Student: The target is UPF0250 protein EDC56_1806 from Gammaproteobacteria: MSKAPQDPPKIEFPCDYLIKVIGDAEHDFPVVVCEVMAKHDESFDGQFTVRNSGKGTFASVNVTITATGEIQLAAIHADLQATGRVRMVI

The starting nanobody, numbered sequentially along its chain, is: EVQLVESGGGVVQPGGSLRLSCAASGFTIDDYSMEWVRQAPGKGPEWVSSIAARVNVTLYADSVKGRFTISRDNSKNTLYLQMNSLRPEDTALYYCARGRSVYDAPRSPRYKYSSQGTLVTVSS

Predicted starting complex, target first:
């Protein structure tokens, strides 16, 4: 039986970490996302998937990185926002 | 001074192949996204392909997917476009352009630096 609190499980690093980056569907958006990932994860292999909204106005770029800690993830988030191209990061 | 000098254009029959080169000077090609753009006679510029800075992520316009391959050789500071299975509608002036860096503001010019262009004619 479990009395565990409602908190989500803690992430143990290093780990594979999926990031979903949503922004305007310009042709270079996946390149912009992948360049941020490559800056912060030396092992990043450049693999991604992309899903466009029904009208093609927005794209979700999905990438998996090797996450090494919360400082790295915060830096990734900050650089993604700094591009001015990102509407949401999940 | 930033310069991009392209070469490799010419006349080729449908189904043929060409390889375009774009030699960069004044910057390290691996530090920027790089793009190929084409302009057919009487038409506006059409994006063809991009390659990301620092990582081998490549993108293609639907019209060229499966036929064209973008690459770079960092030791020669040179961008390439391998064009296979060429069609008459690929006839255009092709030029390379330095894209925005990953740290550029979103309003930075997309094609601030580009080459003059090399003509590719696909005709039987």
């Amino acid at each position: 039986m479990s009395k565990a609190p409602q908190d989500p499980p803690k992430i143990e690093f290093p780990c594979d970490y999926l990031i979903k980056v949503i922004g305007d569907a310009e042709h270079d958006f996946p390149v912009v996302v992948c360049e941020v990932m490559a800056k912060h994860d030396e092992s990043f292999d450049g693999q991604f998937t992309v899903r466009n909204s029904g009208k093609g106005t927005f794209a979700s770029v999905n990438v998996t990185i090797t996450a090494t800690g919360e400082i790295q993830l915060a830096a990734i988030h900050a650089d993604l926002q700094a591009t001015g191209r990102v509407r949401m990061v999940i | 001074e930033v310069q991009l000098v392209e070469s490799g254009g010419g006349v080729v029959q449908p189904g043929g192949s060409l390889r375009l080169s774009c030699a960069a000077s004044g910057f390290t090609i691996d530090d920027y996204s790089m793009e190929w753009v084409r302009q057919a006679p009487g038409k506006g510029p059409e994006w063809v392909s991009s390659i990301a800075a620092r990582v081998n992520v490549t993108l293609y316009a639907d019209s060229v997917k499966g036929r064209f391959t973008i690459s770079r050789d960092n030791s020669k500071n040179t961008l390439y476009l391998q064009m296979n299975s060429l069609r008459p509608e690929d006839t255009a002036l092709y030029y390379c352009a330095r894209g925005r860096s990953v740290y550029d503001a979103p309003r930075s010019p997309r094609y601030k630096y580009s080459s003059q262009g090399t003509l590719v004619t696909v005709s039987s």

Tutor: All structures and binding effects here are computed predictions rather than measurements.

Student: The first round is V57->Q/R100->E/Y111->S. Nanobody V57 rests against target C34, G46 and F48, R100 forms a salt bridge with target D28 near R85, and Y111 grazes target H27. What happens to the bound state?

Tutor: It is predicted to be greatly destabilised, with no reliable placement of the nanobody. Glutamine may suit that nonpolar patch poorly, and glutamate may repel target D28, but their effects cannot be separated.

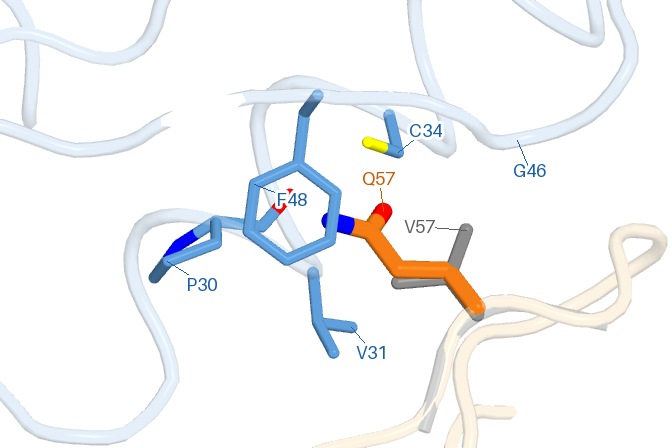
V57->Q laid onto the earlier pose near target C34, G46 and F48, with the old side chain gray, the new orange and target residues blue. Here and below, any dashes link polar atoms that lie close in one sampled model; only those that persist from model to model count as bonds in the text.

Student: Does Y103->L/R107->P strengthen, weaken or preserve binding? Y103 lies against target K39, while R107 has no steady partner.

Tutor: Weakens it greatly, by this estimate. No convincing complex emerges. Perhaps leucine cannot match a flat ring against the lysine's hydrocarbon stem.

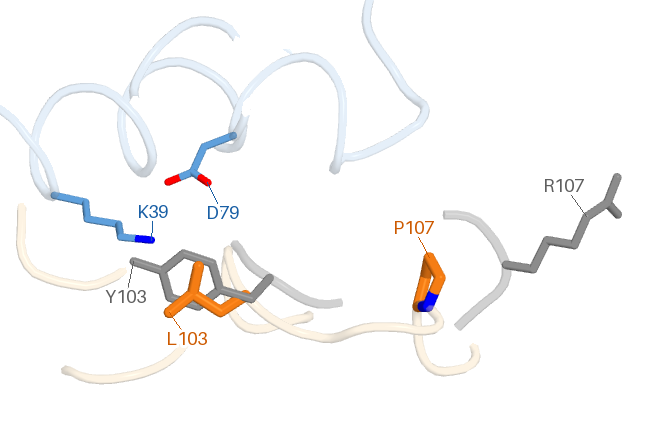
Y103->L/R107->P with target K39 and D79.

Student: Tell me if S33->A/V102->L compromises binding. S33 brushes target V31 and E35, and V102 sits against target E35 and V36.

Tutor: Yes, predicted binding is compromised. Both positions keep their partners, but V55 loses target F44 and L59 loses target D28. The larger leucine may nudge the nanobody out of place.

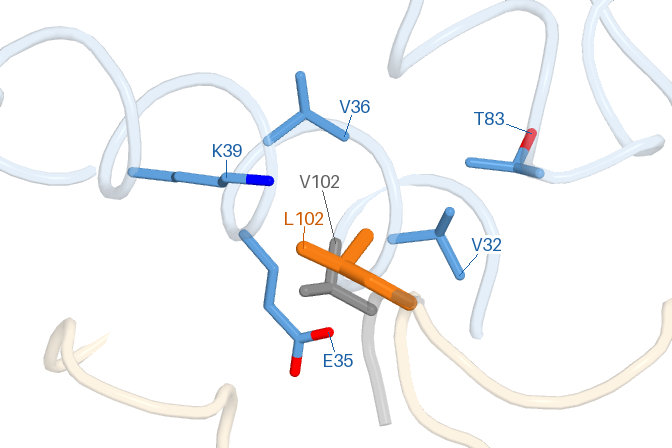
V102->L with target E35, V36 and K39.

Student: How would you characterise the impact of P106->D/R107->P? Only P106 reaches the target, skimming T83 and G84.

Tutor: The modelled bound state is about as stable, so the starting design remains the baseline. Neither new residue holds a contact. V102 loses target V36 and R110 loses target H27, apparently at little net cost.

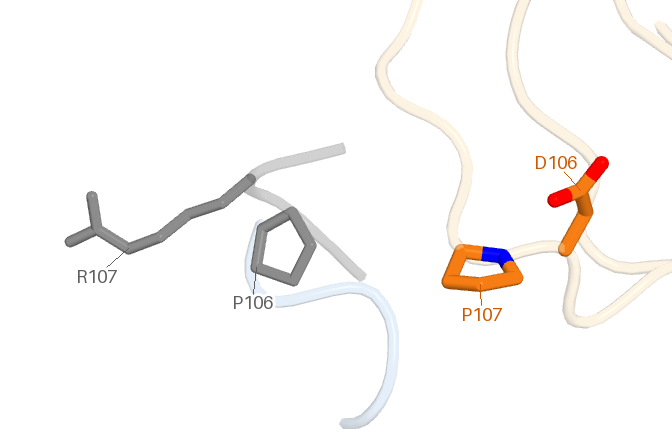
P106->D/R107->P, with the old binder laid onto the new pose and no target residue close enough to draw.

Student: What is your estimate for R100->F/A105->P/P109->S? R100 pairs with target D28 but sits near the target's positive R85. The other two lack steady contacts.

Tutor: Binding strengthens, by this estimate, and this becomes the baseline. F100 settles against target V32 and T83. V102 gains a backbone hydrogen bond to target E35 and contact with K39, while R110 leaves target H27. The ring plausibly covers nonpolar surface and removes a repulsion, though P105 and S109, still without contacts, may help shape the loop.

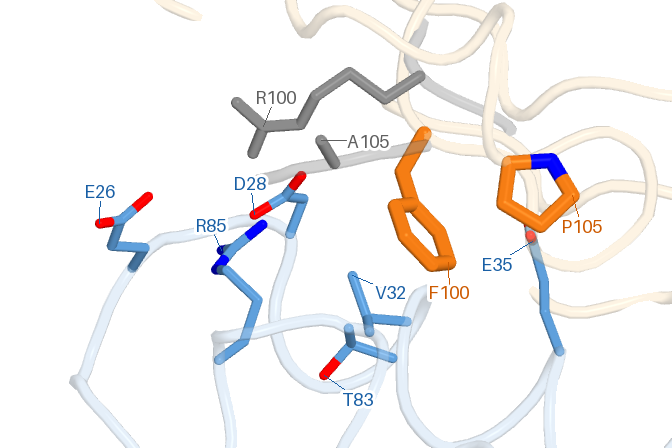
R100->F/A105->P with target D28, V32, T83 and R85.

Student: Does V102->P/Y103->D compromise binding? V102 has that hydrogen bond and touches target E35, V36 and K39. Y103 also leans on that lysine.

Tutor: Yes, severely, in the prediction. D103 forms a salt bridge with target K39, but P102 touches only target E35 and loses the hydrogen bond, possibly because proline has no backbone NH. The new charge pair apparently cannot repay those losses.

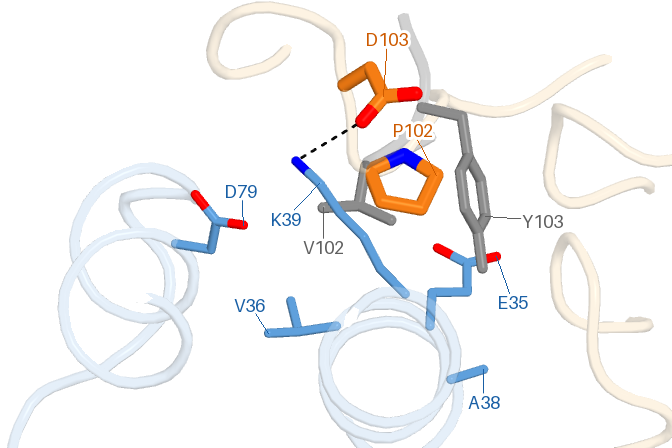
V102->P/Y103->D with target E35, V36 and K39.

Student: How does A53->M/R110->W affect the bound state? A53 nestles against target E35 and hydrogen-bonds to it through the backbone. R110 currently has no steady contact.

Tutor: It is strongly destabilised in the model, with no dependable pose. Methionine may be too bulky where the backbone approaches so closely, though tryptophan could contribute.

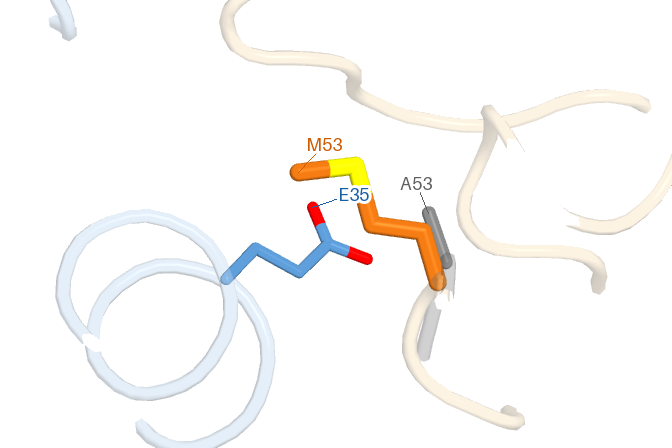
A53->M with target E35.

Student: Would V57->K/R110->N strengthen, weaken or preserve binding? V57 covers target C34, G46 and F48, and R110 is unengaged.

Tutor: A large weakening is predicted, and no clear pose forms. Both polar replacements at 57 accompany large losses, suggesting this patch prefers a hydrophobic partner, although neither comes alone.

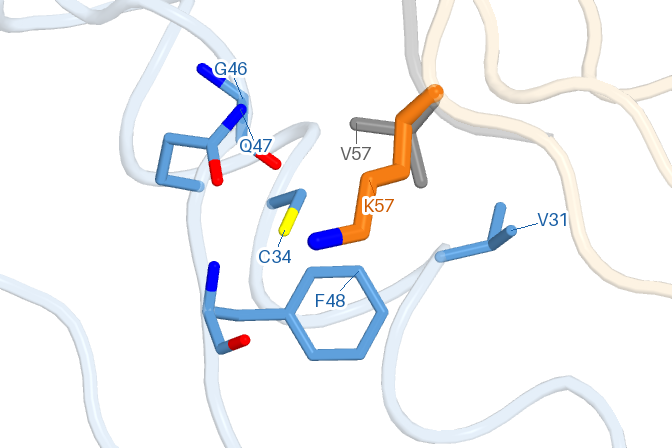
V57->K laid onto the earlier pose near target C34, G46 and F48.

Student: Tell me if S50->F/F100->H compromises binding. S50 lightly meets target H27 and V31, while F100 covers target V32 and T83.

Tutor: Yes, predicted binding is badly compromised, leaving no trustworthy contacts to inspect. Phenylalanine may crowd position 50, and the more polar histidine may suit target V32 less well.

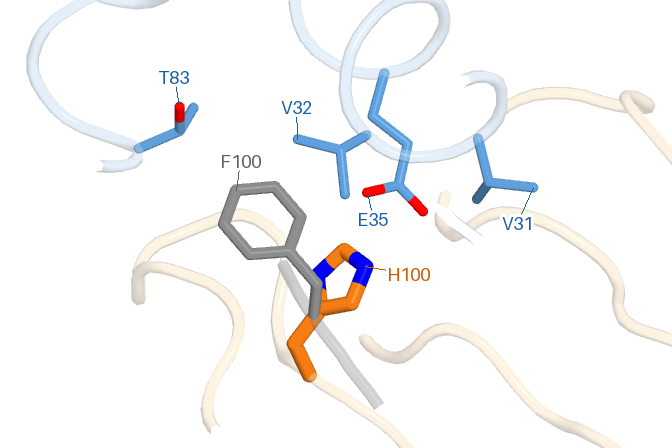
F100->H with target V32, E35 and T83.

Student: What does F100->W/Y103->F/P106->S do to the bound state? F100 meets target V32 and T83, Y103 meets target K39, and P106 has no regular partner.

Tutor: It is predicted to be destabilised. W100 keeps only target T83, F103 retains target K39, and S106 stays free. The nanobody's own E35 moves away from the like-charged target D28, but V102 loses its hydrogen bond. The larger ring may shift the loop, though the other replacements could matter too.

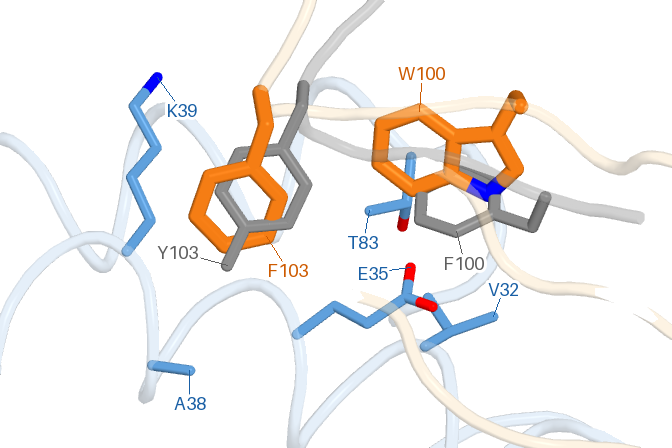
F100->W/Y103->F with target V32, K39 and T83.

Student: Your best estimate for S50->H/A53->Y? S50 grazes target H27 and V31, and A53 lies against target E35, bonded through its backbone.

Tutor: Much weaker binding, by this estimate, with no settled pose. Both replacements put rings where small residues sit, so crowding is a likely cause.

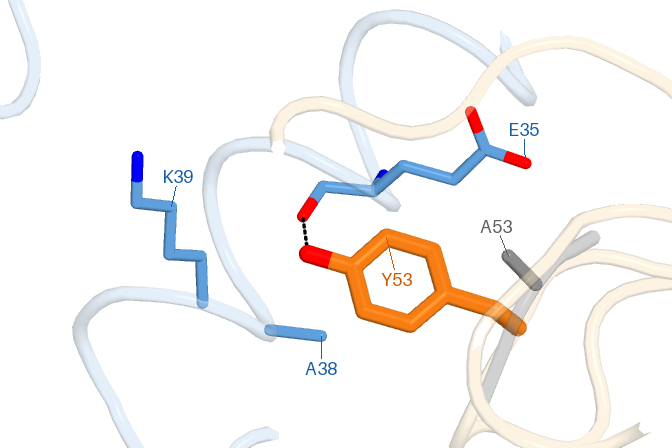
A53->Y with target E35, A38 and K39.

Student: Does A52->S/R110->N compromise binding? A52 fits against target V31 and E35, while R110 has no lasting contact.

Tutor: Yes, heavily, according to the prediction, and the nanobody's placement becomes uncertain. A hydroxyl may be costly to bury beside target V31. However, R110->N also appears in an earlier large loss, so serine cannot take all the blame on this evidence.

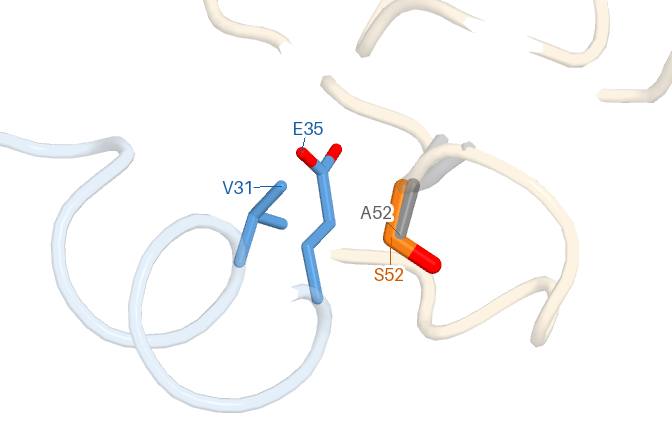
A52->S with target V31 and E35.

Student: How would you characterise S108->E/R110->Y/Y111->F? None of the old residues steadily touches the target.

Tutor: The computed bound state is destabilised. The new residues make no steady contacts either, but V102 loses its hydrogen bond to target E35, suggesting an indirect effect through loop shape.

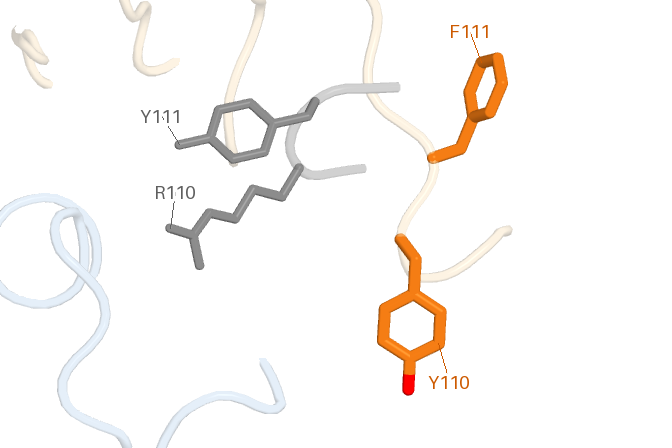
R110->Y/Y111->F, with the old binder laid onto the new pose.

Student: Does Y32->F/S50->T/F100->W strengthen, weaken or preserve binding? Y32 skims target E35, S50 skims target H27 and V31, and F100 rests on target V32 and T83.

Tutor: Roughly preserves it, by this estimate, so the baseline stands. F32 still skims target E35, T50 presses against target V31, and W100 keeps only target V32. Tryptophan again holds just part of the patch, and threonine's closer contact may compensate.

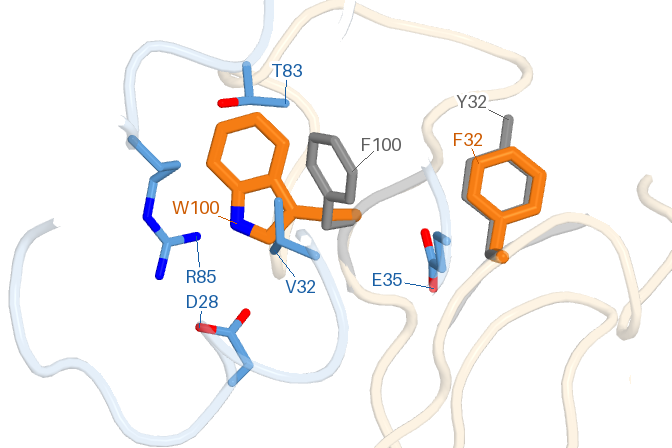
F100->W/Y32->F with target V32, E35 and T83.

Student: Tell me if I29->F/R107->P compromises binding. Neither old residue has a steady target contact.

Tutor: It doesn't; predicted binding strengthens, and both replacements join the baseline. Neither new residue engages the target. R54 gains a backbone hydrogen bond to target E35, while V102 loses its own and A53 loses its packing there. Nanobody E35 also loses a hydrogen bond to target H27. These contacts do not readily explain the gain.

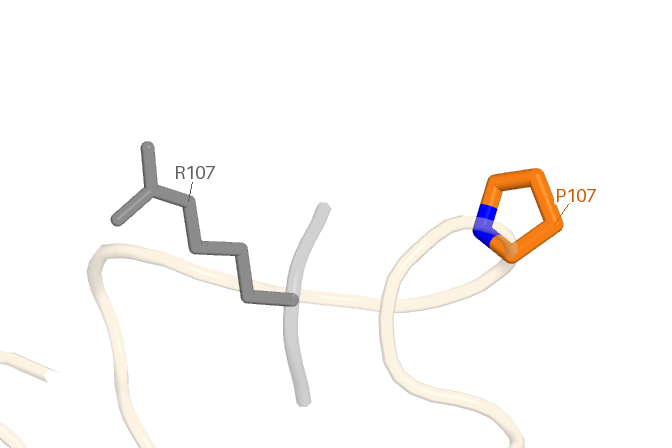
R107->P, with the old binder laid onto the new pose.

Student: What is the impact of P106->D/S108->D on the bound state? In this baseline P106 rests on target T83, and S108 is free.

Tutor: It is predicted to be stabilised, making this the baseline. Neither aspartate has a steady partner, so contacts leave the gain unexplained. P106->D also features in an earlier neutral round, so S108->D or the changed surroundings may matter.

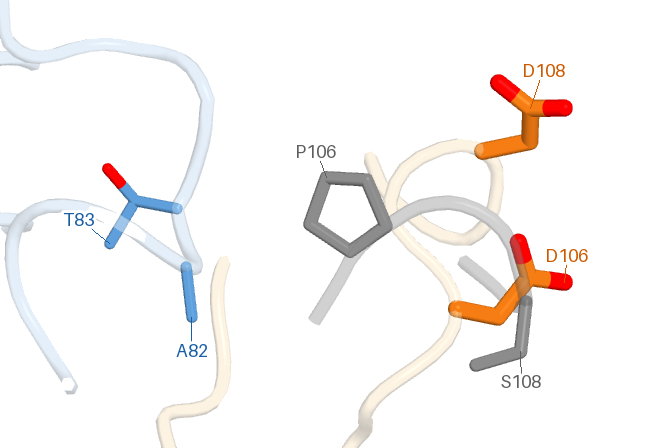
P106->D/S108->D with target A82 and T83.

Student: What do you estimate for V55->L/Y103->D? V55 sits against target C34, A38 and F44, and Y103 against target K39.

Tutor: Binding weakens sharply, by this estimate. L55 keeps the same partners, but D103 scarcely reaches target K39, and target E35 loses its contact with A52 and its hydrogen bond from R54. Every round removing the ring at 103 fares far worse, which suggests it matters, though leucine may also displace its neighbours.

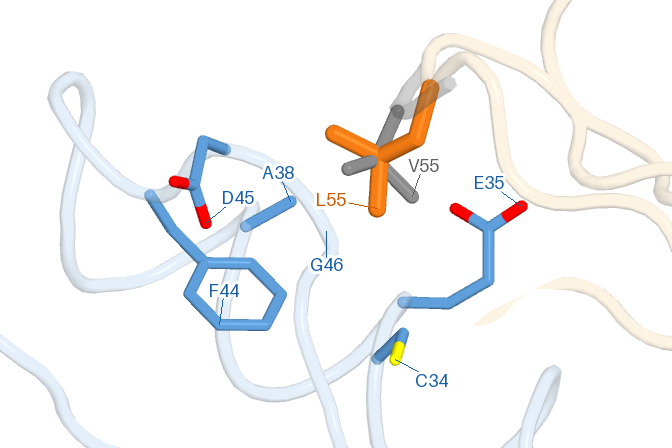
V55->L with target C34, A38 and F44.

Student: Does R54->E/R110->N/Y111->E compromise binding? R54's backbone bonds to target E35. R110 now lies against target D28 in a salt bridge, near R85, and Y111 has no steady partner.

Tutor: Yes, predicted binding is greatly compromised. E54 keeps the backbone bond and presses against target E35, while N110 and E111 hold no contacts. Bringing negative charges together and losing the salt bridge probably both cost something.

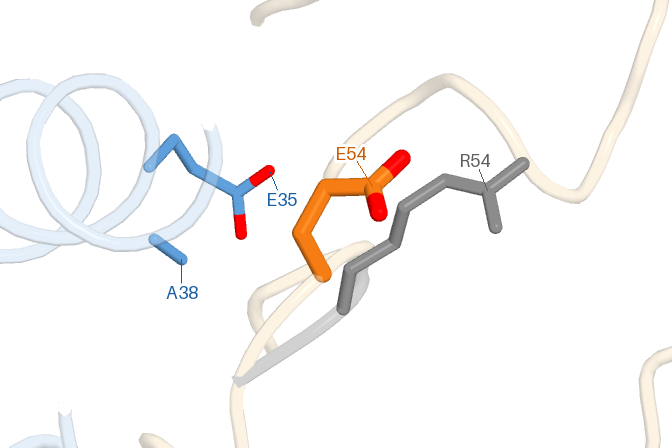
R54->E with target E35 and A38.

Student: Which design is best overall?

Tutor: The one carrying I29->F/R100->F/A105->P/P106->D/R107->P/S108->D/P109->S. It is predicted to bind far better than the start, with a confidently modelled interface: EVQLVESGGGVVQPGGSLRLSCAASGFTFDDYSMEWVRQAPGKGPEWVSSIAARVNVTLYADSVKGRFTISRDNSKNTLYLQMNSLRPEDTALYYCARGFSVYDPDPDSRYKYSSQGTLVTVSS

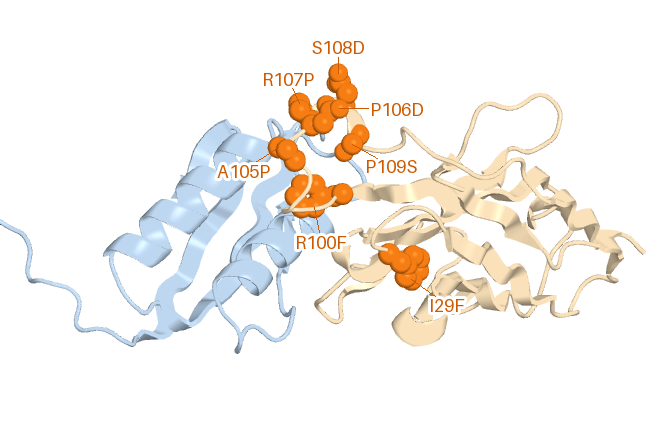
The whole final complex, with the target pale blue, the binder pale orange and side chains that differ from the start as orange spheres.

Student: What does this target want from a binder?

Tutor: The predictions favor a close, largely nonpolar fit along the target helix bearing V31, V32, C34 and E35. Small nanobody residues A52 and A53 seem to let the backbone at 53 and 54 hydrogen-bond to target E35. Hydrophobic V55, V57 and L59 cover the surface around target V31, C34, F44 and F48, while W47 meets target H27.

In the nanobody's long loop, they favor phenylalanine at 100 against target V32 and T83, valine at 102 against target E35, V36 and K39, an aromatic ring at 103 along that lysine, and arginine at 110 opposite target D28. Positions 105 to 109 accept several replacements without steady contacts.

They disfavor bulk at 53, rings at 50, polar residues at 52 and 57, leucine or proline at 102, acidic residues at 54 and 103, and losing R110. Since every round combines replacements, each of these preferences remains an inference.